# Tuning a helical minibinder against a hemerythrin-like protein

How do you cover a greasy patch that has charges mixed into it? The target is a hemerythrin-like metal-binding protein from Desulfomicrobium, and one of its helical stretches interleaves leucines with aspartates. Burying leucine is generally favorable, but burying a carboxylate costs energy unless something replaces the water around it.

Target sequence: MNKKIVWDQSFETNIPEVDTQHQRLVEIIGTLADGIGCASMDDLQAVLAQLKEYAQYHFRTEETIMDAAGYADLAEHRDEHLAFVDQLQLFDLDIILASEGLAWDMYHFLSGWLTNHILVVDKKFSTSLSV

Starting binder, 79 residues: MTPDQKGFEARAAFLMDFFEKNGASEKAKQKLRLLPAHFRQLMADNPDLSPESIKVHVAIFQKALDKALAQVQKELAAQ

A model of the two together, with the target as the first chain:
Amino acid sequence: MNKKIVWDQSFETNIPEVDTQHQRLVEIIGTLADGIGCASMDDLQAVLAQLKEYAQYHFRTEETIMDAAGYADLAEHRDEHLAFVDQLQLFDLDIILASEGLAWDMYHFLSGWLTNHILVVDKKFSTSLSV
Amino acid sequence: MTPDQKGFEARAAFLMDFFEKNGASEKAKQKLRLLPAHFRQLMADNPDLSPESIKVHVAIFQKALDKALAQVQKELAAQ
């Protein structure tokens, strides 16, 4: 079975607002892990709605910081954010159609995406600020 | 349309015909109608996407087609 993301110092970007928002995303996604096998479609819809709202808010925060810093790879970063939003919209279709195994599919995608995004993609940006 | 976009549309149409001929559930067919519609809306909302970004989005939607096909194959095998 898949383990919840456990926050540790390796996730830290040392941009306090970003780190706080990343912790919140980990928390939201963690509620999906608790619901695997027992969550209703209404439960999944509520988590997805919460995630869509908070992720877009978080992405605006990151992109604003990157724009102000003149980050060379901002356009690439925005495309990754758009791709994530695409997948959330596809989960809307799965909820509407009551697709089997949806809680697991959502958790698997989201945990993998967020871990990679924080540890690799966002850390690339934060490291560029130090140099 | 780029070749990747044409490939996605052609595959979606092919799978819809396959689903209809093999008696896929209305839920499965509904999903297959909505995927190309969402893809077209995404393209319409983002007219300035680079060819490279379009490939990424096509890949996401192609994976959604893979999932729909796998679900129907499982359902048909259970009959």

All structures here are computed, and every verdict on binding comes from a prediction rather than a measurement. Each step applies script-chosen swaps to the running best. That is initially the starting binder, which the model cannot place on the target with confidence.

## Step 1: H38D

So, H38D versus the running best: the variant is predicted to bind weaker. This puts a negative charge on binder helix 2. Repulsion from the acidic target is conceivable, but neither version has a reliable pose to check that against.

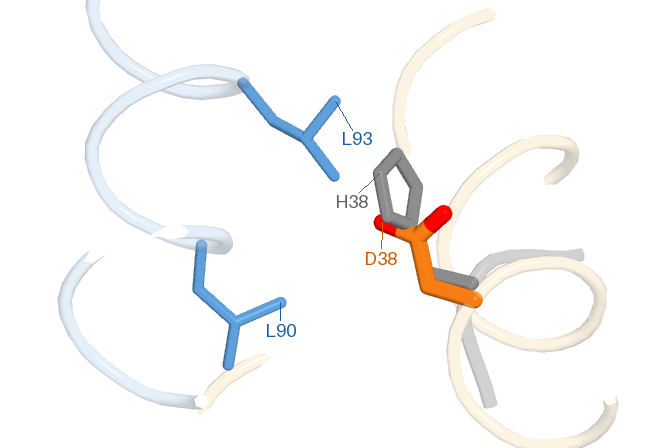
H38D near target L90 and L93, with the old side chain gray, the new one orange and target residues blue. Throughout, dashed lines are the polar contacts of just the one model drawn; the discussion ignores those that don't recur across predictions.

## Step 2: S53N+K67N

Note on S53N+K67N: predicted binding goes down. Binder helix 3 trades a small hydroxyl and a positive charge for two neutral amides. The placement stays uncertain, and the two effects cannot be separated.

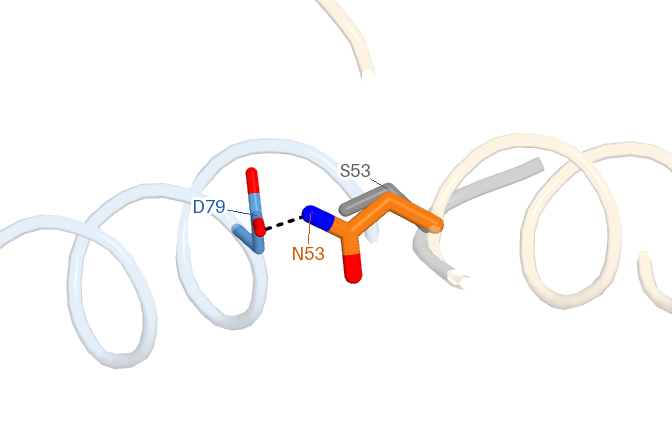
S53N beside target D79.

## Step 3: A64K

A64K comes out worse than the running best in the prediction. A methyl on binder helix 3 becomes a long, charged chain. Lysine can pair with acids, but no dependable docking emerges to suggest that it does here.

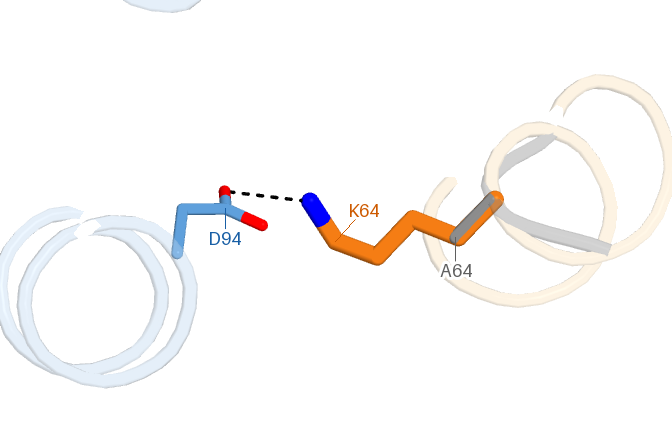
A64K near target D94, with the old binder laid onto the new pose.

## Step 4: H57F

Set against the running best, H57F is expected to bind weaker. This helix 3 swap keeps an aromatic ring on the binder but removes its hydrogen-bonding nitrogens. Without a trustworthy pose, I cannot tie the loss to a contact.

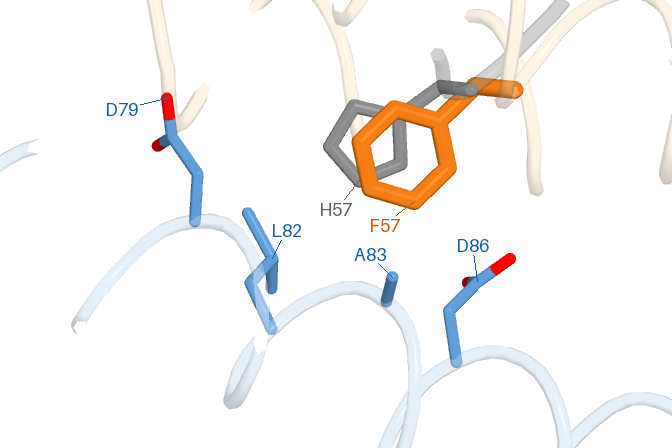
H57F with target D79, L82, A83 and D86.

## Step 5: K27E+H38M

With K27E+H38M, predicted binding stays about where it was. Binder helix 2 gets a charge reversal and a flexible nonpolar side chain, and docking remains unresolved. A tie could mean two neutral swaps or two that cancel, and the starting binder stays.

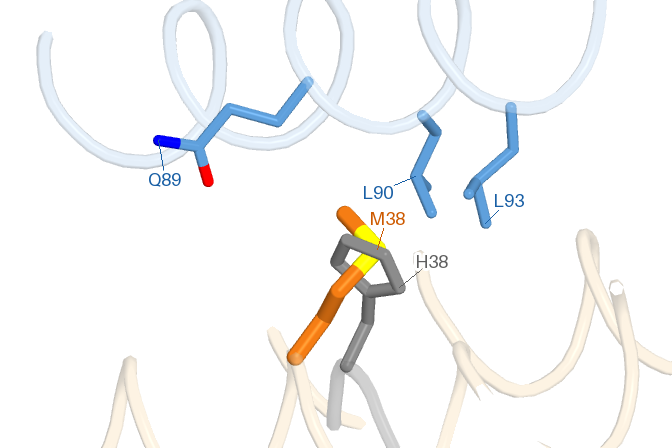
H38M with target Q89, L90 and L93.

## Step 6: K31R+I60F

The computed result for K31R+I60F is worse than the running best. The binder keeps its positive charge at 31 on helix 2 and gains aromatic bulk at 60 on helix 3. Again there are no reliable contacts to explain the drop.

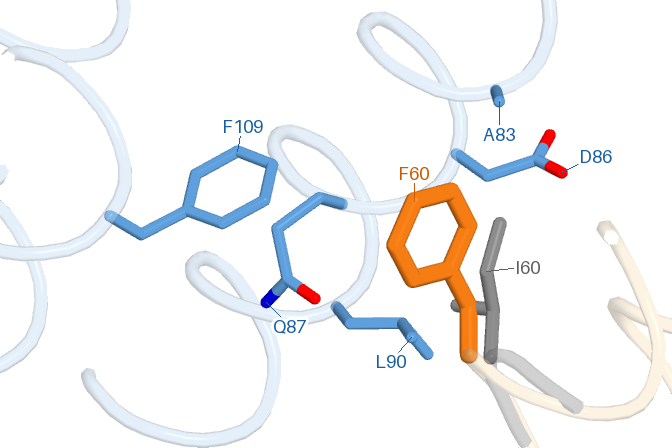
I60F with target A83, D86, Q87, L90 and F109.

## Step 7: F61H

So, F61H versus the running best: the variant is predicted to bind far tighter. A confident pose appears, in which H61 on binder helix 3 hydrogen bonds to target D86 and rests against target L90.

Phenylalanine can cover a leucine but has no good hydrogen-bond donor for the aspartate one turn away. Histidine offers a flat face and a donor in one compact ring, which plausibly suits this boundary. F61H is carried forward as the running best.

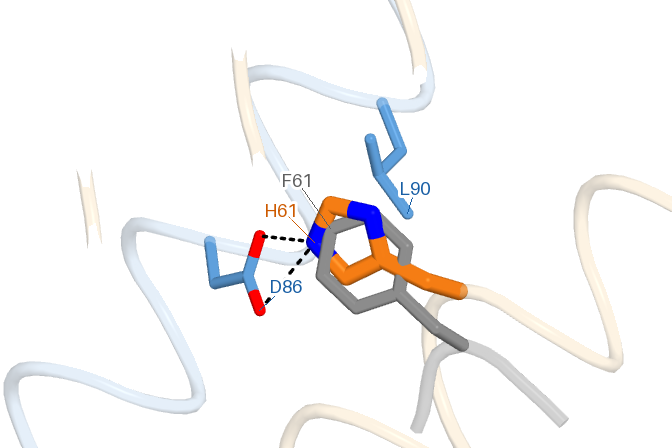
F61H with target D86 and L90.

## Step 8: A68I

Note on A68I: predicted binding falls sharply. A68, on binder helix 3, only grazes target L97, so a larger hydrophobe might seem a natural fit. With isoleucine, however, the pose becomes unreliable. The branched side chain may need more room than this spot offers.

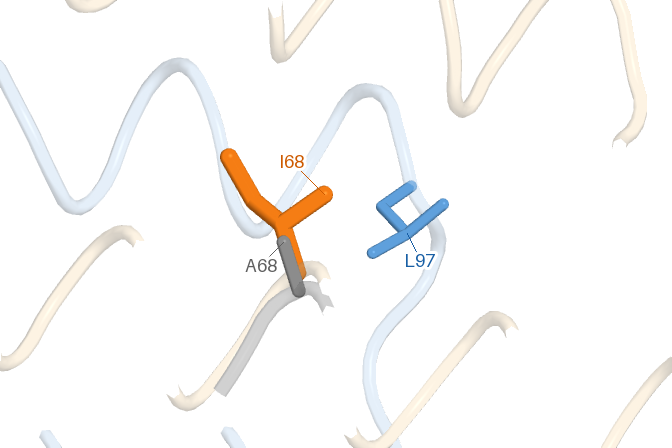
A68I near target L97, with the variant laid onto the earlier design's pose.

## Step 9: H61Y

H61Y is modelled as far worse than the running best. Binder Y61 gives up target D86 and L90 for L93, and the pose shifts. Binder L34 moves from target L93 to I96, while H38 picks up both. Binder K31 loses its packing on L93 and its salt bridge to D94.

Tyrosine has a donor, but at the far end of a larger ring. I infer that it cannot reach D86 with the helices in their previous alignment.

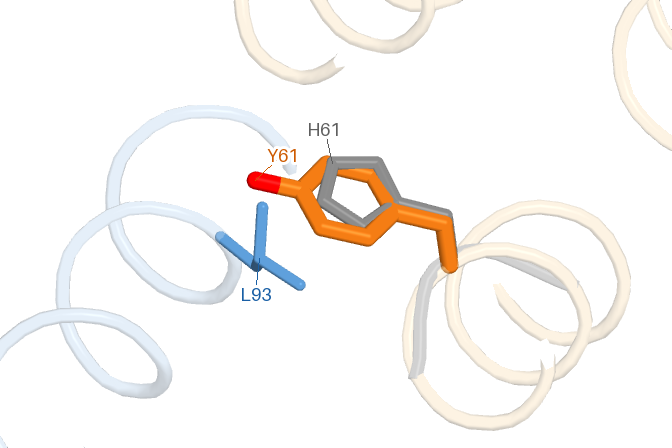
H61Y near target L93, with the old binder laid onto the new pose.

## Step 10: L49Y+K67L

Compared with the running best, L49Y+K67L should bind far weaker, according to the model. Binder loop residue L49 sits against target L82, and K67 on helix 3 forms a salt bridge with target D94. The variant has no dependable pose. Leucine cannot keep that ion pair and tyrosine may crowd L82, so either swap could be responsible.

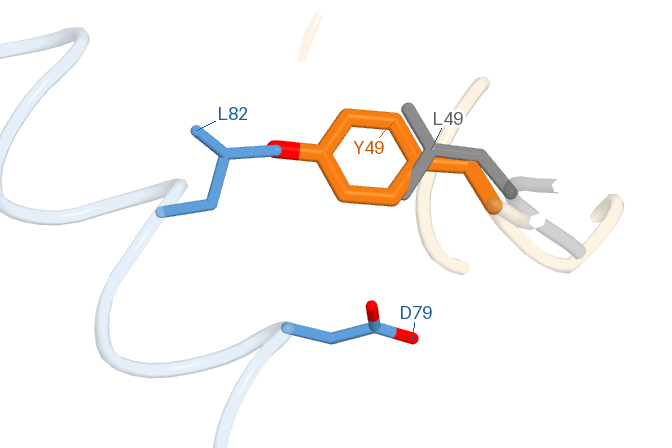
L49Y near target D79 and L82, with the variant laid onto the earlier design's pose.

## Step 11: L34Q+I60R

With L34Q+I60R, predicted binding drops. Originally, L34 on binder helix 2 covers target L93, and I60 on helix 3 meets target A83, Q87 and L90. The variant docks differently: Q34 lies against I96, while R60 keeps L90 and forms a salt bridge with D86.

Apparently the new ion pair does not make up for the rearranged packing, though neither swap is tested alone.

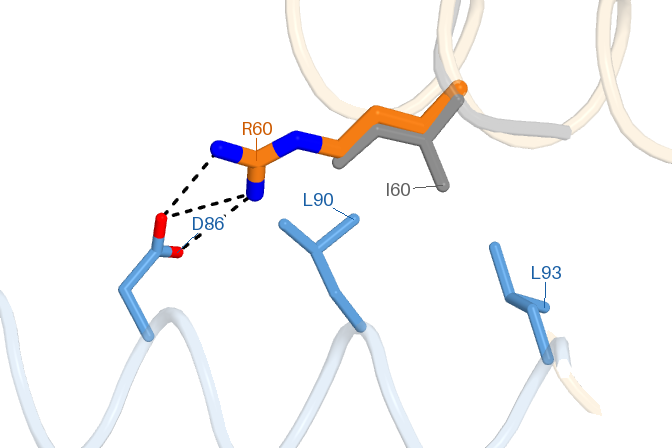
I60R with target D86, L90 and L93, with the old binder laid onto the new pose.

## Step 12: V56M+H57N

The prediction puts V56M+H57N far below the running best, and the docking turns uncertain. On binder helix 3, V56 only brushes target A83, whereas H57 nestles against L82, A83 and D86 and hydrogen bonds to D86. Asparagine can still donate a hydrogen bond but offers less packing surface. That is my first suspect, although the longer methionine could also interfere.

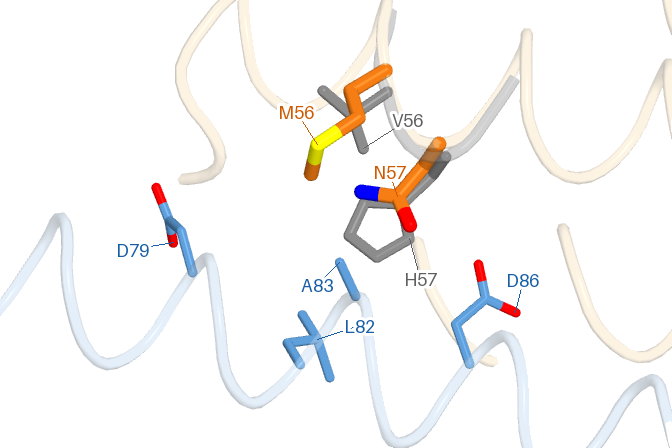
V56M+H57N near target D79, L82, A83 and D86, with the variant laid onto the earlier design's pose.

## Step 13: S53Y+K74L

So, S53Y+K74L versus the running best: the variant is predicted to bind far weaker. The swaps hit opposite ends of the interface along binder helix 3, where S53 hydrogen bonds to target D79 and K74 pairs with E100 in a target loop. No reliable pose survives. Tyrosine's bulk, the lost charge or both could account for it.

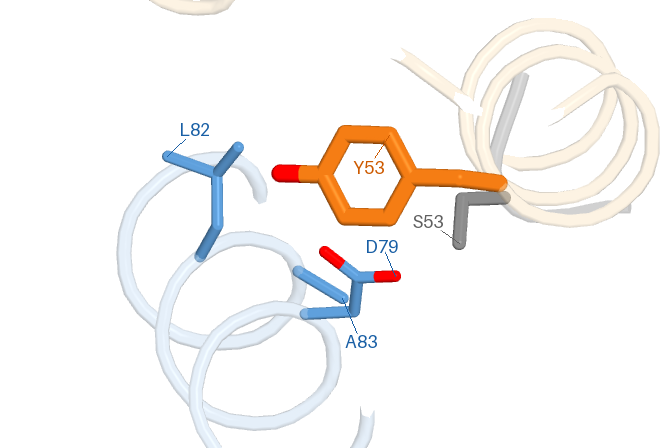
S53Y near target D79, L82 and A83, with the variant laid onto the earlier design's pose.

## Step 14: K27E

Note on K27E, this time alone: predicted binding decreases. This binder helix 2 position is peripheral, skimming target I96 as lysine and L97 as glutamate. Nearby, binder K31 loses its packing on target L93. Added negative charge may be unwelcome facing an acidic surface, but such faint contacts explain little.

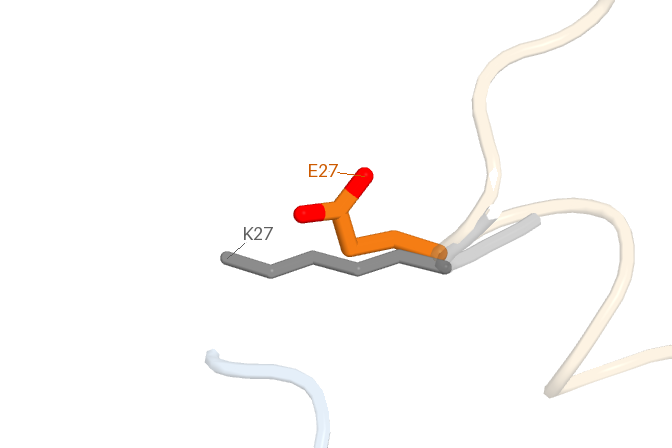
K27E with the old binder laid onto the new pose, and no target residue close enough to draw.

## Step 15: L42G

L42G is computed to be far worse than the running best. L42, on binder helix 2, lies against target L82 and D86, and with glycine the model no longer finds a convincing placement. Glycine removes the whole side chain and tends to loosen helices, so both packing and local structure probably suffer.

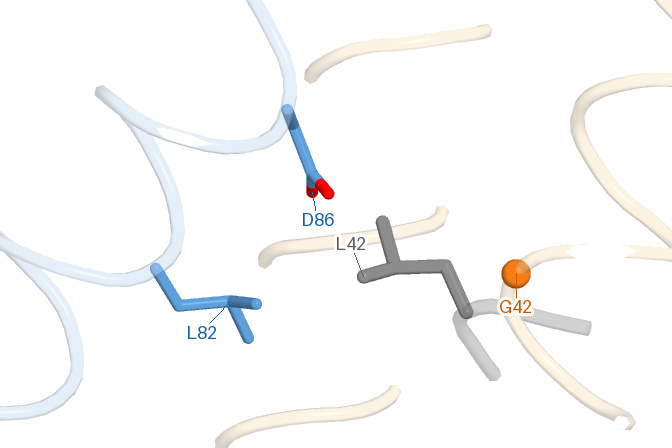
L42G with target L82 and D86.

## Step 16: S53N+Q71M

Next to the running best, S53N+Q71M is expected to bind far weaker. On binder helix 3, S53 has its hydrogen bond to target D79 and Q71 leans on target L97. Both replacements look chemically reasonable, yet confidence in the pose disappears, and the contacts do not say why. S53N also features in step 2, but never alone.

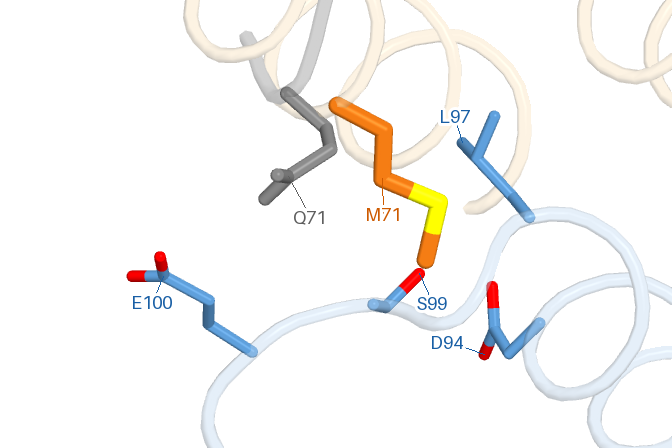
Q71M near target D94, L97, S99 and E100, with the variant laid onto the earlier design's pose.

## Step 17: H61Q

With H61Q, predicted binding declines. Binder Q61 keeps both the hydrogen bond to target D86 and the packing on L90, so the contacts alone do not explain it. My reading of F, Y, Q and H together is that this position prefers a compact, rigid, polar ring. Glutamine supplies the polarity but is more flexible.

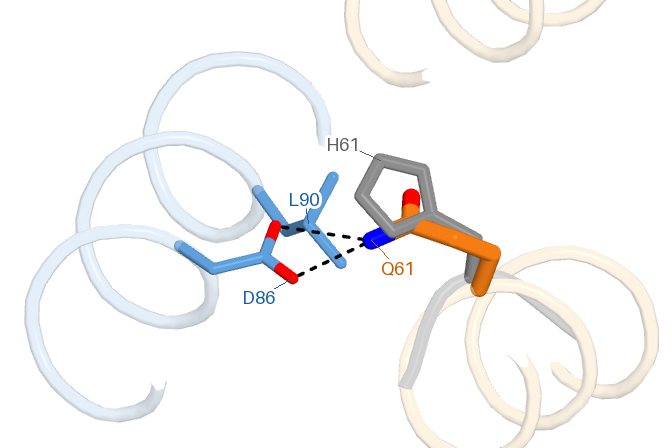
H61Q with target D86 and L90.

## Step 18: K31Y+S53V

K31Y+S53V comes out better than the running best in the prediction, and both swaps are carried forward. On binder helix 2, K31 lies across target L93 and L97 and forms a salt bridge with D94. Y31 packs against all three and hydrogen bonds to D94. On helix 3, V53 replaces serine's hydrogen bond to target D79 with simple packing.

Tyrosine plausibly gives the leucines a broader surface while still serving the acid, and valine may fit snugly beside D79. The gain belongs to the pair, since neither swap is isolated.

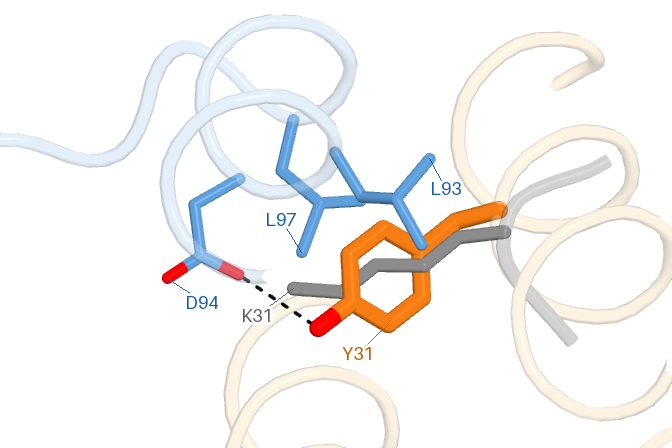
K31Y with target L93, D94 and L97.

## Step 19: A28E+L42P

So, A28E+L42P versus the running best: the variant is predicted to bind weaker. On binder helix 2, E28 packs against target L97, which alanine only grazes. P42 loses target L82 and hardly reaches D86. Binder N46, L49 and H57 also let go of L82.

New contacts form from binder Q30 to target I96, H38 to L93 and S50 to D79, but they apparently do not compensate. Proline distorting the helix is a likely cause, though A28E may contribute.

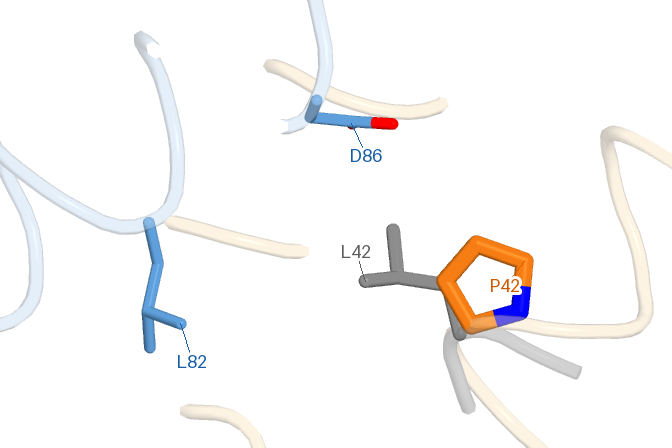
L42P with target L82 and D86.

## What this target wants from a binder

The best design overall is the one from step 18, carrying K31Y+S53V+F61H. It has a confidently modelled interface and is predicted to bind far better than the start.

Final sequence: MTPDQKGFEARAAFLMDFFEKNGASEKAKQYLRLLPAHFRQLMADNPDLSPEVIKVHVAIHQKALDKALAQVQKELAAQ

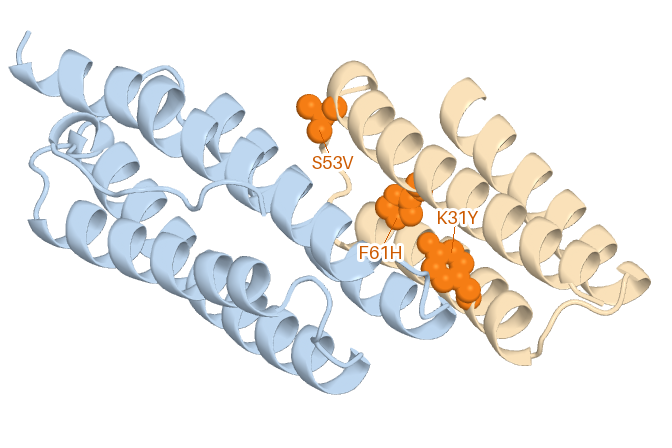
The final complex, with the target pale blue, the binder pale orange and the side chains that differ from the start as orange spheres.

The predictions favor nonpolar cover along the target's row of leucines. Binder L42, N46, L49 and H57 surround target L82, and L35, I60 and H61 meet L90. Binder Y31, L34 and L35 cover L93, while Y31 and Q71 reach L97.

They also favor polar partners for the central acids. In the final model, binder H38 and H57 hydrogen bond to target D86, and Y31 and K67 serve D94. Histidine is the best residue tried at binder position 61, although its own D86 hydrogen bond is absent from the final model, leaving the L90 packing. At the edge, compact V53 simply rests against target D79.

The clearest things to avoid, judging by single swaps in the predictions, are phenylalanine or tyrosine at binder position 61, isoleucine at 68 and glycine at 42. Glutamine at 61, phenylalanine at 57 and acids at 27 or 38 are also disfavored. Paired swaps suggest, less firmly, keeping the lysines at 67 and 74 and leaving proline out of helix 2.